Designing an antibody against an E2F/DP winged-helix domain

A tryptophan on a strand near the end of the target chain marks this binding site, alongside a helix bearing methionines and a proline-containing loop. The target is an E2F/DP family winged-helix DNA-binding domain-containing protein from Otomorpha, possibly just one domain of it. All structures and binding effects here are computed, not measured.

Target sequence: THTHTTEPHFAWHYRCDVSLWKLTKRFMELFCMAPDGILDLKEATQKLGTHKRRVYDITNVLFGIDVIQKESANKIKWS

Starting antibody Fv: VH: EVQLQQSGAELVKPGASVKLSCTASGFRLDIYDIHWVKQRPEQGLEWIGRILTFVDSKKYDPKFQGKATITADTSSNTAYLQLSSLTSEDTAVYYCARTPGRFYWGQGTTLTVSS VL: DIVLTQSQKFMSTSVGDRVSVTCKASQNVGNLLAWYQQKPGQSPKALIYSVSKRYSGVPDRFTGSGSGTDFTLTISNVQSEDLAEYFCQQYDPNKMTFGGGTKLEIK

A model of the two together, with the target as the first chain:
Amino acid sequence: THTHTTEPHFAWHYRCDVSLWKLTKRFMELFCMAPDGILDLKEATQKLGTHKRRVYDITNVLFGIDVIQKESANKIKWS
Amino acid sequence: EVQLQQSGAELVKPGASVKLSCTASGFRLDIYDIHWVKQRPEQGLEWIGRILTFVDSKKYDPKFQGKATITADTSSNTAYLQLSSLTSEDTAVYYCARTPGRFYWGQGTTLTVSS
Amino acid sequence: DIVLTQSQKFMSTSVGDRVSVTCKASQNVGNLLAWYQQKPGQSPKALIYSVSKRYSGVPDRFTGSGSGTDFTLTISNVQSEDLAEYFCQQYDPNKMTFGGGTKLEIK
Repeated sequence: THTHTTEPHFAWHYRCDVSLWKLTKRFMELFCMAPDGILDLKEATQKLGTHKRRVYDITNVLFGIDVIQKESANKIKWS
Repeated sequence: EVQLQQSGAELVKPGASVKLSCTASGFRLDIYDIHWVKQRPEQGLEWIGRILTFVDSKKYDPKFQGKATITADTSSNTAYLQLSSLTSEDTAVYYCARTPGRFYWGQGTTLTVSS
Repeated sequence: DIVLTQSQKFMSTSVGDRVSVTCKASQNVGNLLAWYQQKPGQSPKALIYSVSKRYSGVPDRFTGSGSGTDFTLTISNVQSEDLAEYFCQQYDPNKMTFGGGTKLEIK
């Protein structure tokens, strides 16, 4: 592999704008508040102060790299 | 089997630095928050900080700014806690733990700072 | 910053009894409150999250309650293996804080 703090960040950063990357960082930080590993996307949208489309952009990428999985409607679970 | 295996006990002199390790097995360390927690009998559990390597995120309790440095090495699936300018106040058991979900804790590393 | 105060540092009880460990937060923490058990010589083990929800494998004699600033871990039908120190914890993505702990002795 590569420099550890850079390589996953590098791939994400170069595929999306800086604004979406910062939002993704905040999104993933919300999971440390998830003692059962489950995050409500409606709640995440409100806490991030953004549109649900931006949240779906984040989750689509995270699904694609197997960081999260769908738990139910509007809820995701950490892999 | 999810496990966090911590490095062995350390006996060090005041003024030195030490680097403690925490190796994960059964999961990818880089996509979980890895926390470090200090425990002393009189002071209880004190959160030092955490690292989430995947998004280059670190956070420290202000009391540990300048004292503690948390890093990780994804290729070895290992997180590190470096403590500098050691004093007797740094004598403690240090735990690593992971979130989200239930906290899984390592077994702890005893650090003794003594002249 | 949020401070969690466990005013009882030591408690003594007997097998079969009911005991309550209290935790007071310096400000409203909502439901972001957890409880941990640490047996002698062991690392902490999570018992309760979100004030009152038990993790899998935790006996139902452990119950959490409270809201806002005042929280309680209740152990009913105390068993000898419940000899431990009990800590409350508040979750915060920027800082986690722990109560000072309550040591429970079984006589």

Numbering is sequential along each chain. Antibody residues are marked heavy or light, and unmarked residues belong to the target. Each variant is made from, and compared with, the current lead, initially the starting antibody.

Problem: Heavy Gly101, in CDR-H3, forms a backbone-to-backbone hydrogen bond with Ala34. What does heavy G101F do?

Solution: Computed binding goes down sharply, and no reliable pose emerges. Backbones this close probably leave little room for a ring.

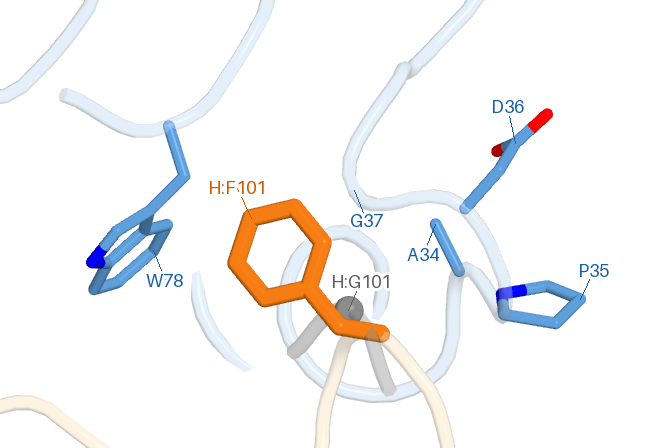
Heavy G101F near Ala34, Pro35 and Trp78, with the old side chain gray, the new one orange and target residues blue. Only one of the repeated predictions is pictured each time, with dashes for its possible hydrogen bonds; the text counts only contacts that most of the models share.

Problem: Heavy Ile31 bonds through backbone to Trp78, and heavy Pro100 rests on Phe31 and Trp78. Light Tyr49 lies against Pro35 and Asp36, and light Tyr91 against Met33 and Pro35. How do heavy I31L and P100D with light Y49P and Y91M fare?

Solution: The calculation strongly disfavors them, leaving the pose uncertain. Placing a charge against aromatic rings may be costly, but no change is isolated.

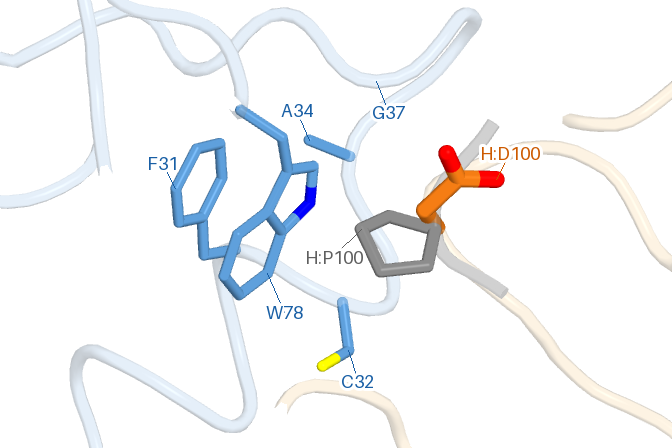
Heavy P100D near Phe31, Cys32 and Trp78.

Problem: Heavy Ser57, in CDR-H2, hydrogen-bonds to Glu29. What follows from heavy S57R?

Solution: It is predicted to destabilize the complex, although the arginine forms a salt bridge with Glu29. Nearby Lys25 and Arg26 may make added positive charge unwelcome.

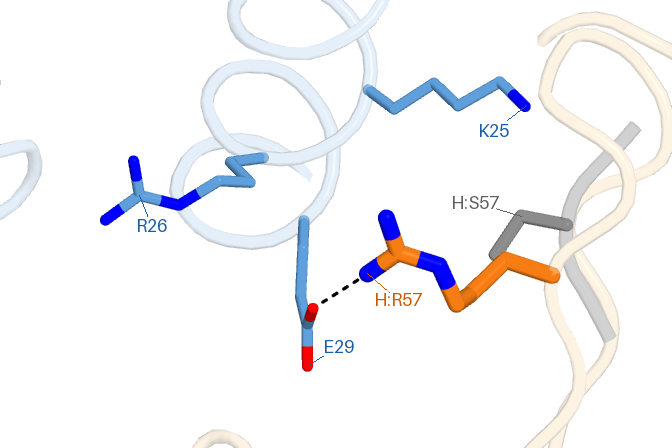
Heavy S57R near Lys25, Arg26 and Glu29.

Problem: Heavy Leu52 contacts Met28, and heavy Asp56 has a backbone hydrogen bond with Lys25. Light Leu32 contacts Met33, while light Tyr55 covers Pro35 and bonds to its backbone. What about heavy L52G and D56K with light L32I and Y55R?

Solution: The set is predicted to be deleterious, with no dependable pose. Removing nonpolar cover from Met28 and Pro35 could contribute.

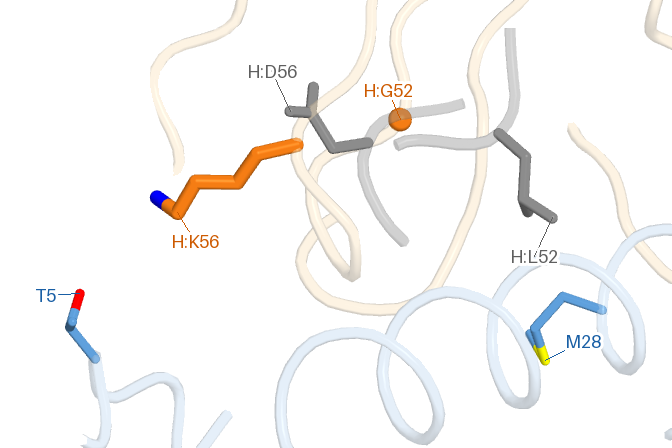
Heavy D56K and L52G near Thr5 and Met28.

Problem: Heavy Ile31 has its backbone bond to Trp78, heavy Phe54 sits on Met28 and Ile65, and light Asn94 has no steady partner. How do heavy I31L and F54L with light N94D compare?

Solution: Computed binding goes down. Heavy Leu31 keeps the bond and reaches Val67, light Asp94 finds no partner, and heavy Leu54 retains only Met28. Losing Ile65 may outweigh the gain.

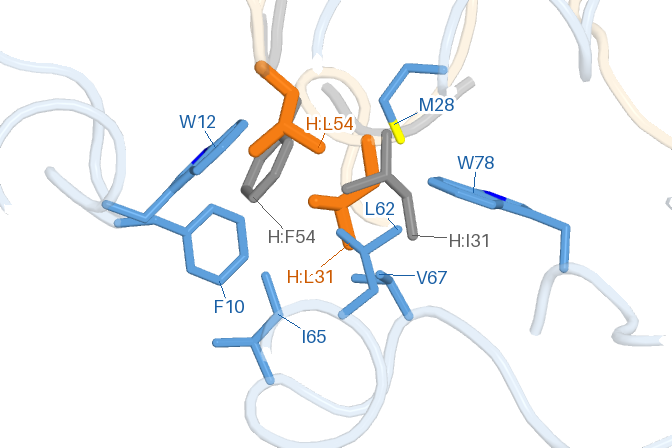
Heavy F54L and I31L near Met28, Ile65, Val67 and Trp78.

Problem: Light Leu32, in CDR-L1, contacts Met33, while light Asn94 and light Met96, in CDR-L3, make no steady contact. What do light L32Y, N94D and M96V do?

Solution: They are predicted to stabilize the complex, and the current lead takes all three. Light Tyr32 hydrogen-bonds to Glu43 and Lys47 and leans on the lysine. Light Asp94 pairs with Arg26, though close to the like-charged Glu29, and light Val96 grazes Met33. The new polar contacts may help, but credit cannot be divided.

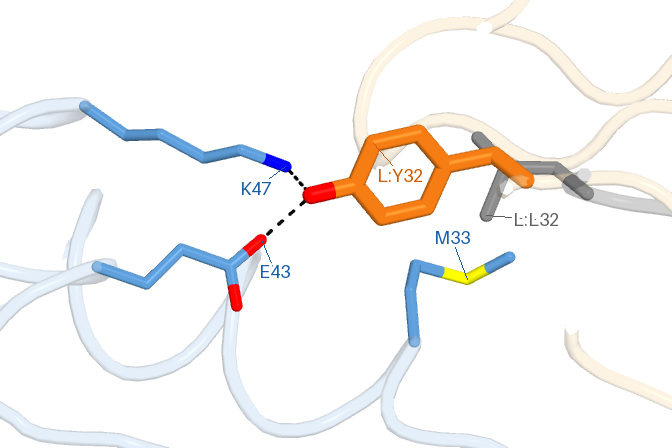
Light L32Y near Met33, Glu43 and Lys47.

Problem: Heavy Arg28, in CDR-H1, has no steady target contact. What is the effect of heavy R28T?

Solution: The calculation disfavors it. The threonine also lacks a partner, but heavy Tyr32 loses its hold on Trp78 and Ser79, suggesting an indirect effect on the loop.

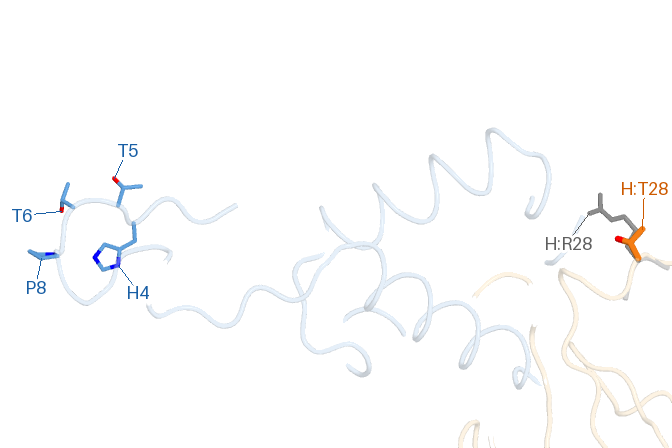
Heavy R28T near His4, Thr5, Thr6 and Pro8.

Problem: Heavy Phe54 now contacts Trp12, Met28 and Ile65. Heavy Asp56 bonds with Lys25, heavy Thr99 with the Cys32 backbone, and light Tyr55 with the Pro35 backbone. How do heavy F54I, D56L and T99S with light Y55Q fare?

Solution: Together they are predicted to be deleterious. Heavy Ser99 keeps its bond, but heavy Leu56 only brushes Lys25 and light Gln55 leaves Pro35. Heavy Ile54 trades Trp12 and Ile65 for Val67. The missing rings and hydrogen bonds may all matter.

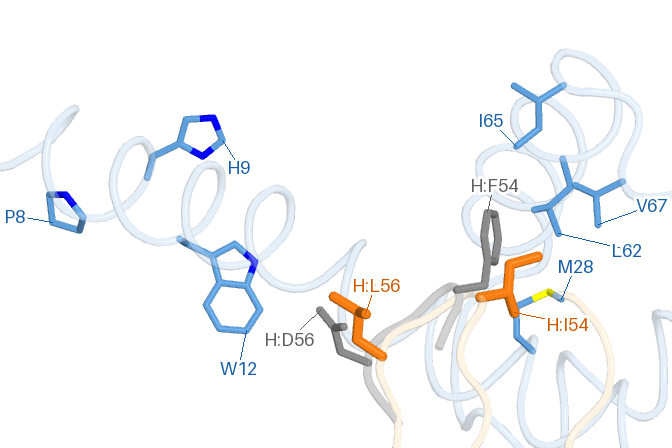
Heavy F54I and D56L near Trp12, Met28, Ile65 and Val67.

Problem: Heavy His35 contacts Met33, heavy Gly101 bonds to Ala34, and framework residue light Tyr49 lies against Pro35 and Asp36. What comes of heavy H35Y and G101W with light Y49F?

Solution: Computed binding goes down. Light Phe49 preserves its contacts, heavy Tyr35 loses Met33, and heavy Trp101 settles on it. The backbone bonds to Ala34 and from heavy Arg102 to Pro35 disappear, again suggesting that bulk separates the loops.

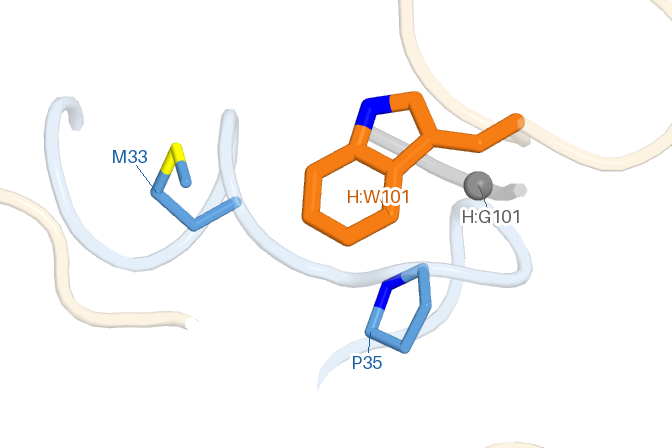
Heavy G101W near Met33 and Pro35, with the old binder laid onto the new pose.

Problem: In this model heavy Ile31 just grazes Trp78, heavy Phe54 covers Trp12, Met28 and Ile65, and light Tyr32 bonds to Glu43 and Lys47. What about heavy I31L and F54L with light Y32E?

Solution: The variant is predicted to be neutral and is not kept. Both leucines make only faint contact. Light Glu32 forms a salt bridge with Lys47 but approaches Glu43, so gains and losses may cancel.

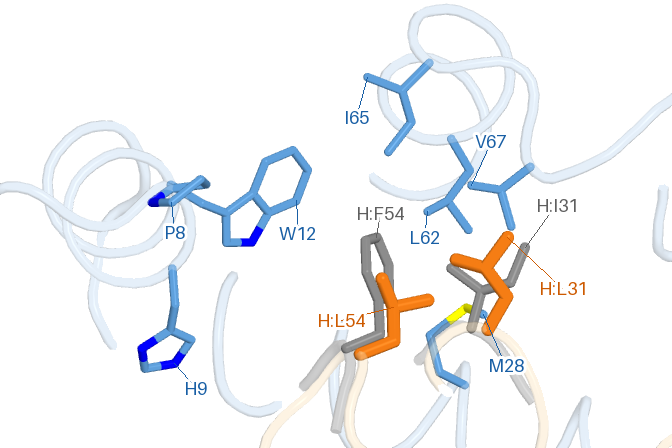
Heavy F54L and I31L near Trp12, Met28, Ile65 and Val67.

Problem: Heavy Val55 rests on Lys25 and Met28, light Tyr49 on Pro35 and Asp36, and light Asp94 pairs with Arg26. What do heavy V55E with light Y49I and D94L do?

Solution: They are predicted to destabilize the complex greatly, and no trustworthy pose results. A charge beside Met28 or the lost ring at Pro35 could be responsible.

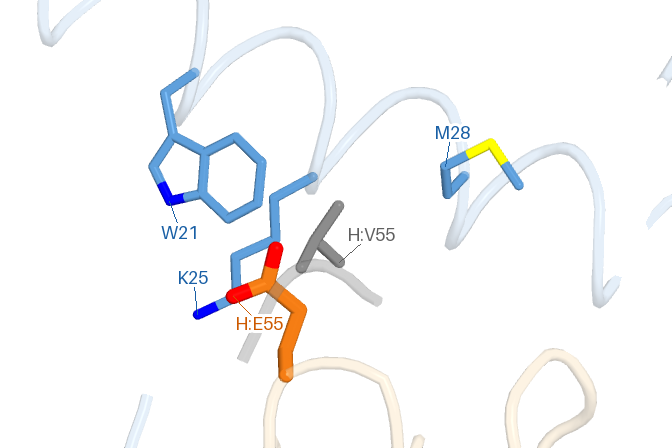
Heavy V55E near Trp21, Lys25 and Met28.

Problem: Heavy Phe103, in CDR-H3, makes only glancing contact with Met33. How does heavy F103K fare?

Solution: It is disfavored by the calculation. The lysine has no steady partner, and heavy Gly101, heavy Arg102 and light Tyr55 lose their bonds to the Ala34 and Pro35 backbone. A nonpolar residue here probably supports the loop's shape.

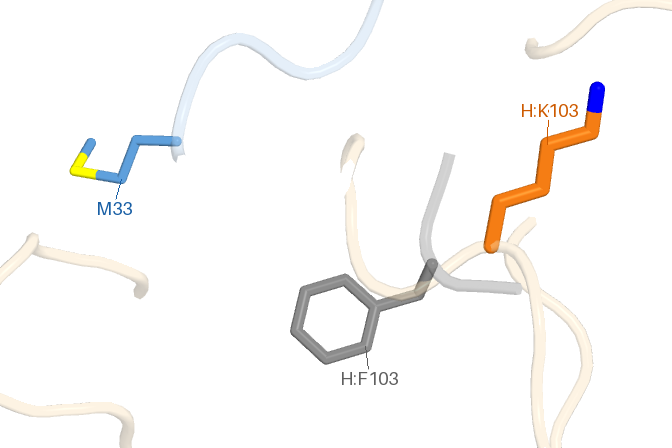
Heavy F103K near Met33.

Problem: Heavy Asp33, in CDR-H1, sits against Cys32. What follows from heavy D33A?

Solution: Computed binding goes up, and the alanine joins the current lead. It still contacts Cys32, although light Tyr91 and light Pro93 release Met33. A small neutral group likely avoids the cost of burying a carboxylate.

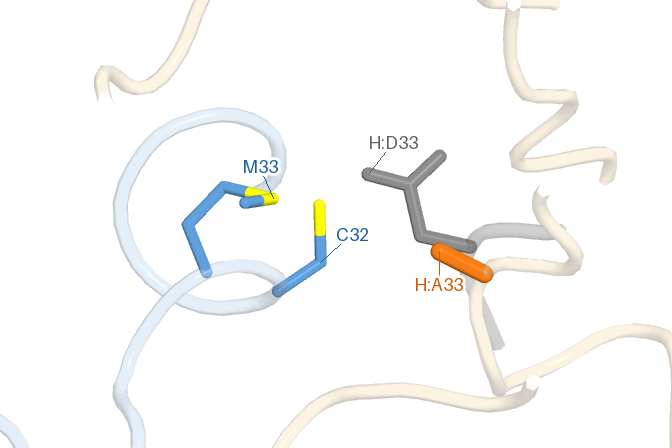
Heavy D33A near Cys32 and Met33.

Problem: Heavy Ala33 now sits against Cys32. What does heavy A33I do?

Solution: It is predicted to be strongly deleterious. The isoleucine still touches Cys32, while heavy Phe54 loses a contact with Val67. The spot may be too tight for a branched side chain.

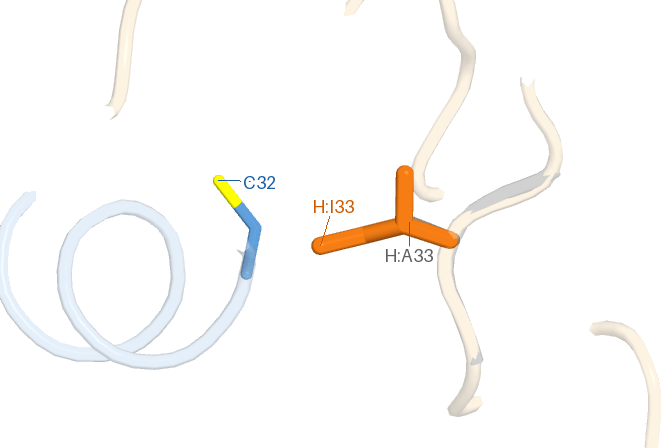
Heavy A33I near Cys32, with the old binder laid onto the new pose.

Problem: Light Asp94 pairs with Arg26 and lies near Glu29. What is the effect of light D94N?

Solution: Computed binding is essentially unchanged, and the aspartate stays. The asparagine has no steady contact, so attraction and repulsion probably disappear together.

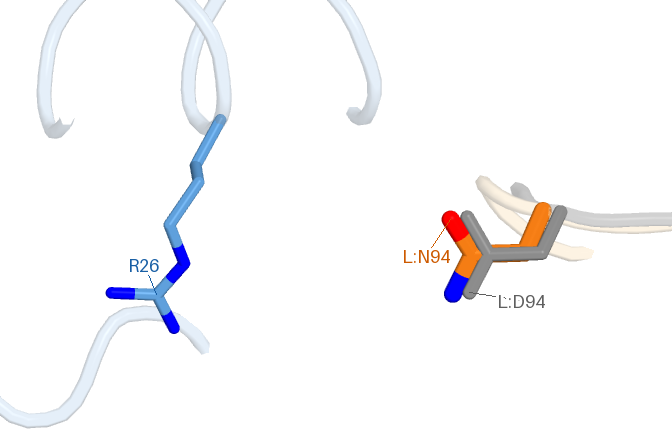
Light D94N near Arg26.

Problem: Heavy Arg50 brushes Glu29 and Cys32, heavy Leu52 contacts Met28 and Cys32, and light Tyr32 bonds to Lys47. How do heavy R50Y and L52Y with light Y32I compare?

Solution: The calculation disfavors them. Heavy Tyr50 reaches Cys32 and Met33, and heavy Tyr52 keeps the leucine's partners. However, heavy Ala33 loses Cys32 and light Ile32 finds no partner. Crowding or the lost Lys47 bond may explain it.

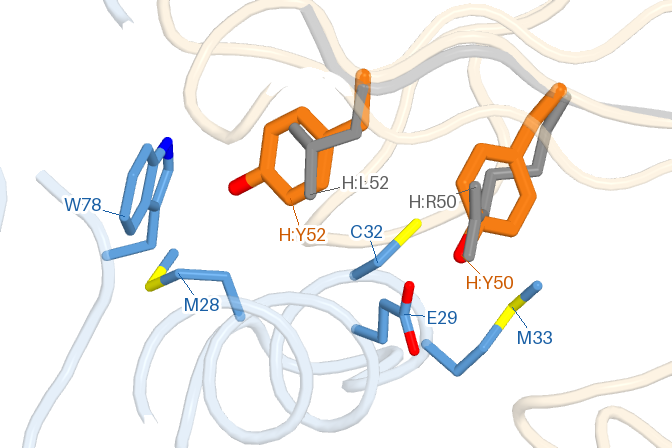
Heavy L52Y and R50Y near Met28, Glu29, Cys32 and Met33, with the old binder laid onto the new pose.

Problem: Heavy Ile31 bonds through backbone to Trp78, heavy Lys58 has no steady partner, and heavy Phe103 and light Asp92 graze Met33. What comes of heavy I31L, K58T and F103M with light D92G?

Solution: They are predicted to be beneficial and are all kept. Heavy Leu31 retains the bond and adds Val67, which heavy Phe54 releases. Heavy Thr58 and heavy Met103 lack steady contacts, and light Gly92 still grazes Met33. Light Pro93 gains Arg26 and Glu29, perhaps because the glycine frees its loop, but no change is isolated.

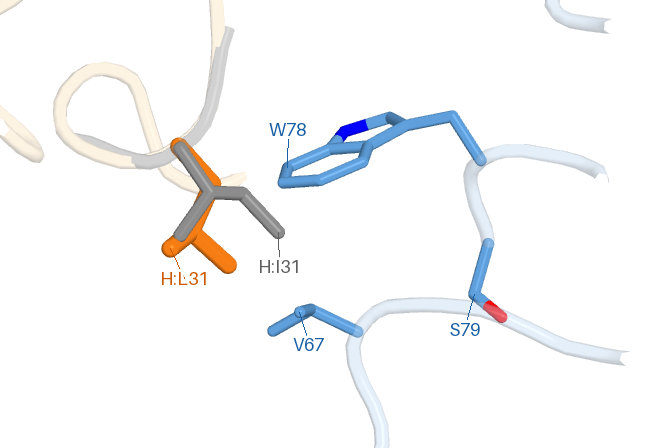
Heavy I31L near Val67, Trp78 and Ser79.

This variant is the best overall, with a confidently modelled interface and computed binding far above the start. It carries heavy I31L, D33A, K58T and F103M, and light L32Y, D92G, N94D and M96V.

Final antibody Fv: VH: EVQLQQSGAELVKPGASVKLSCTASGFRLDLYAIHWVKQRPEQGLEWIGRILTFVDSTKYDPKFQGKATITADTSSNTAYLQLSSLTSEDTAVYYCARTPGRMYWGQGTTLTVSS VL: DIVLTQSQKFMSTSVGDRVSVTCKASQNVGNYLAWYQQKPGQSPKALIYSVSKRYSGVPDRFTGSGSGTDFTLTISNVQSEDLAEYFCQQYGPDKVTFGGGTKLEIK

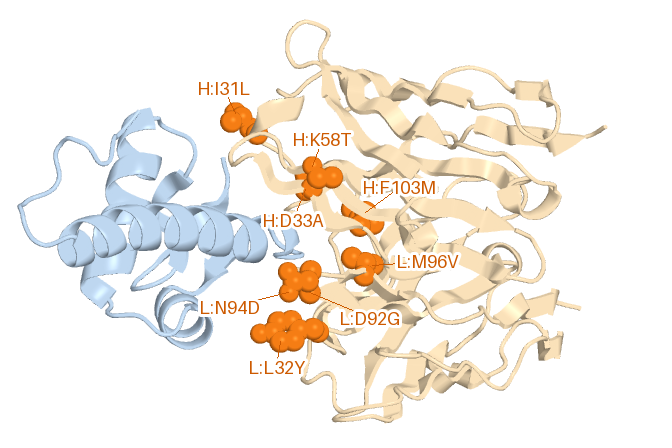
The final complex, with the target pale blue, the binder pale orange and side chains that differ from the start as orange spheres.

The predictions favor nonpolar cover for Met28 and its neighbors from heavy Leu52, heavy Phe54 and heavy Val55, and for Trp78 from heavy Tyr32 and heavy Pro100. Pro35 seems to want aromatic rings at light positions 49 and 55. Light position 32 appears to suit a polar group reaching Lys47, though this and most of the packing preferences rest on combined changes.

Single changes give firmer guidance. The calculation prefers a small neutral alanine at heavy 33 against Cys32, serine at heavy 57 beside Glu29, and glycine at heavy 101, where the backbones meet. It also favors keeping heavy Arg28 and a nonpolar heavy 103, which seem to act indirectly. Avoid bulk at heavy 33 and 101 and positive charge at heavy 57 and 103, and do not assume that a salt bridge on this mixed-charge surface raises predicted binding.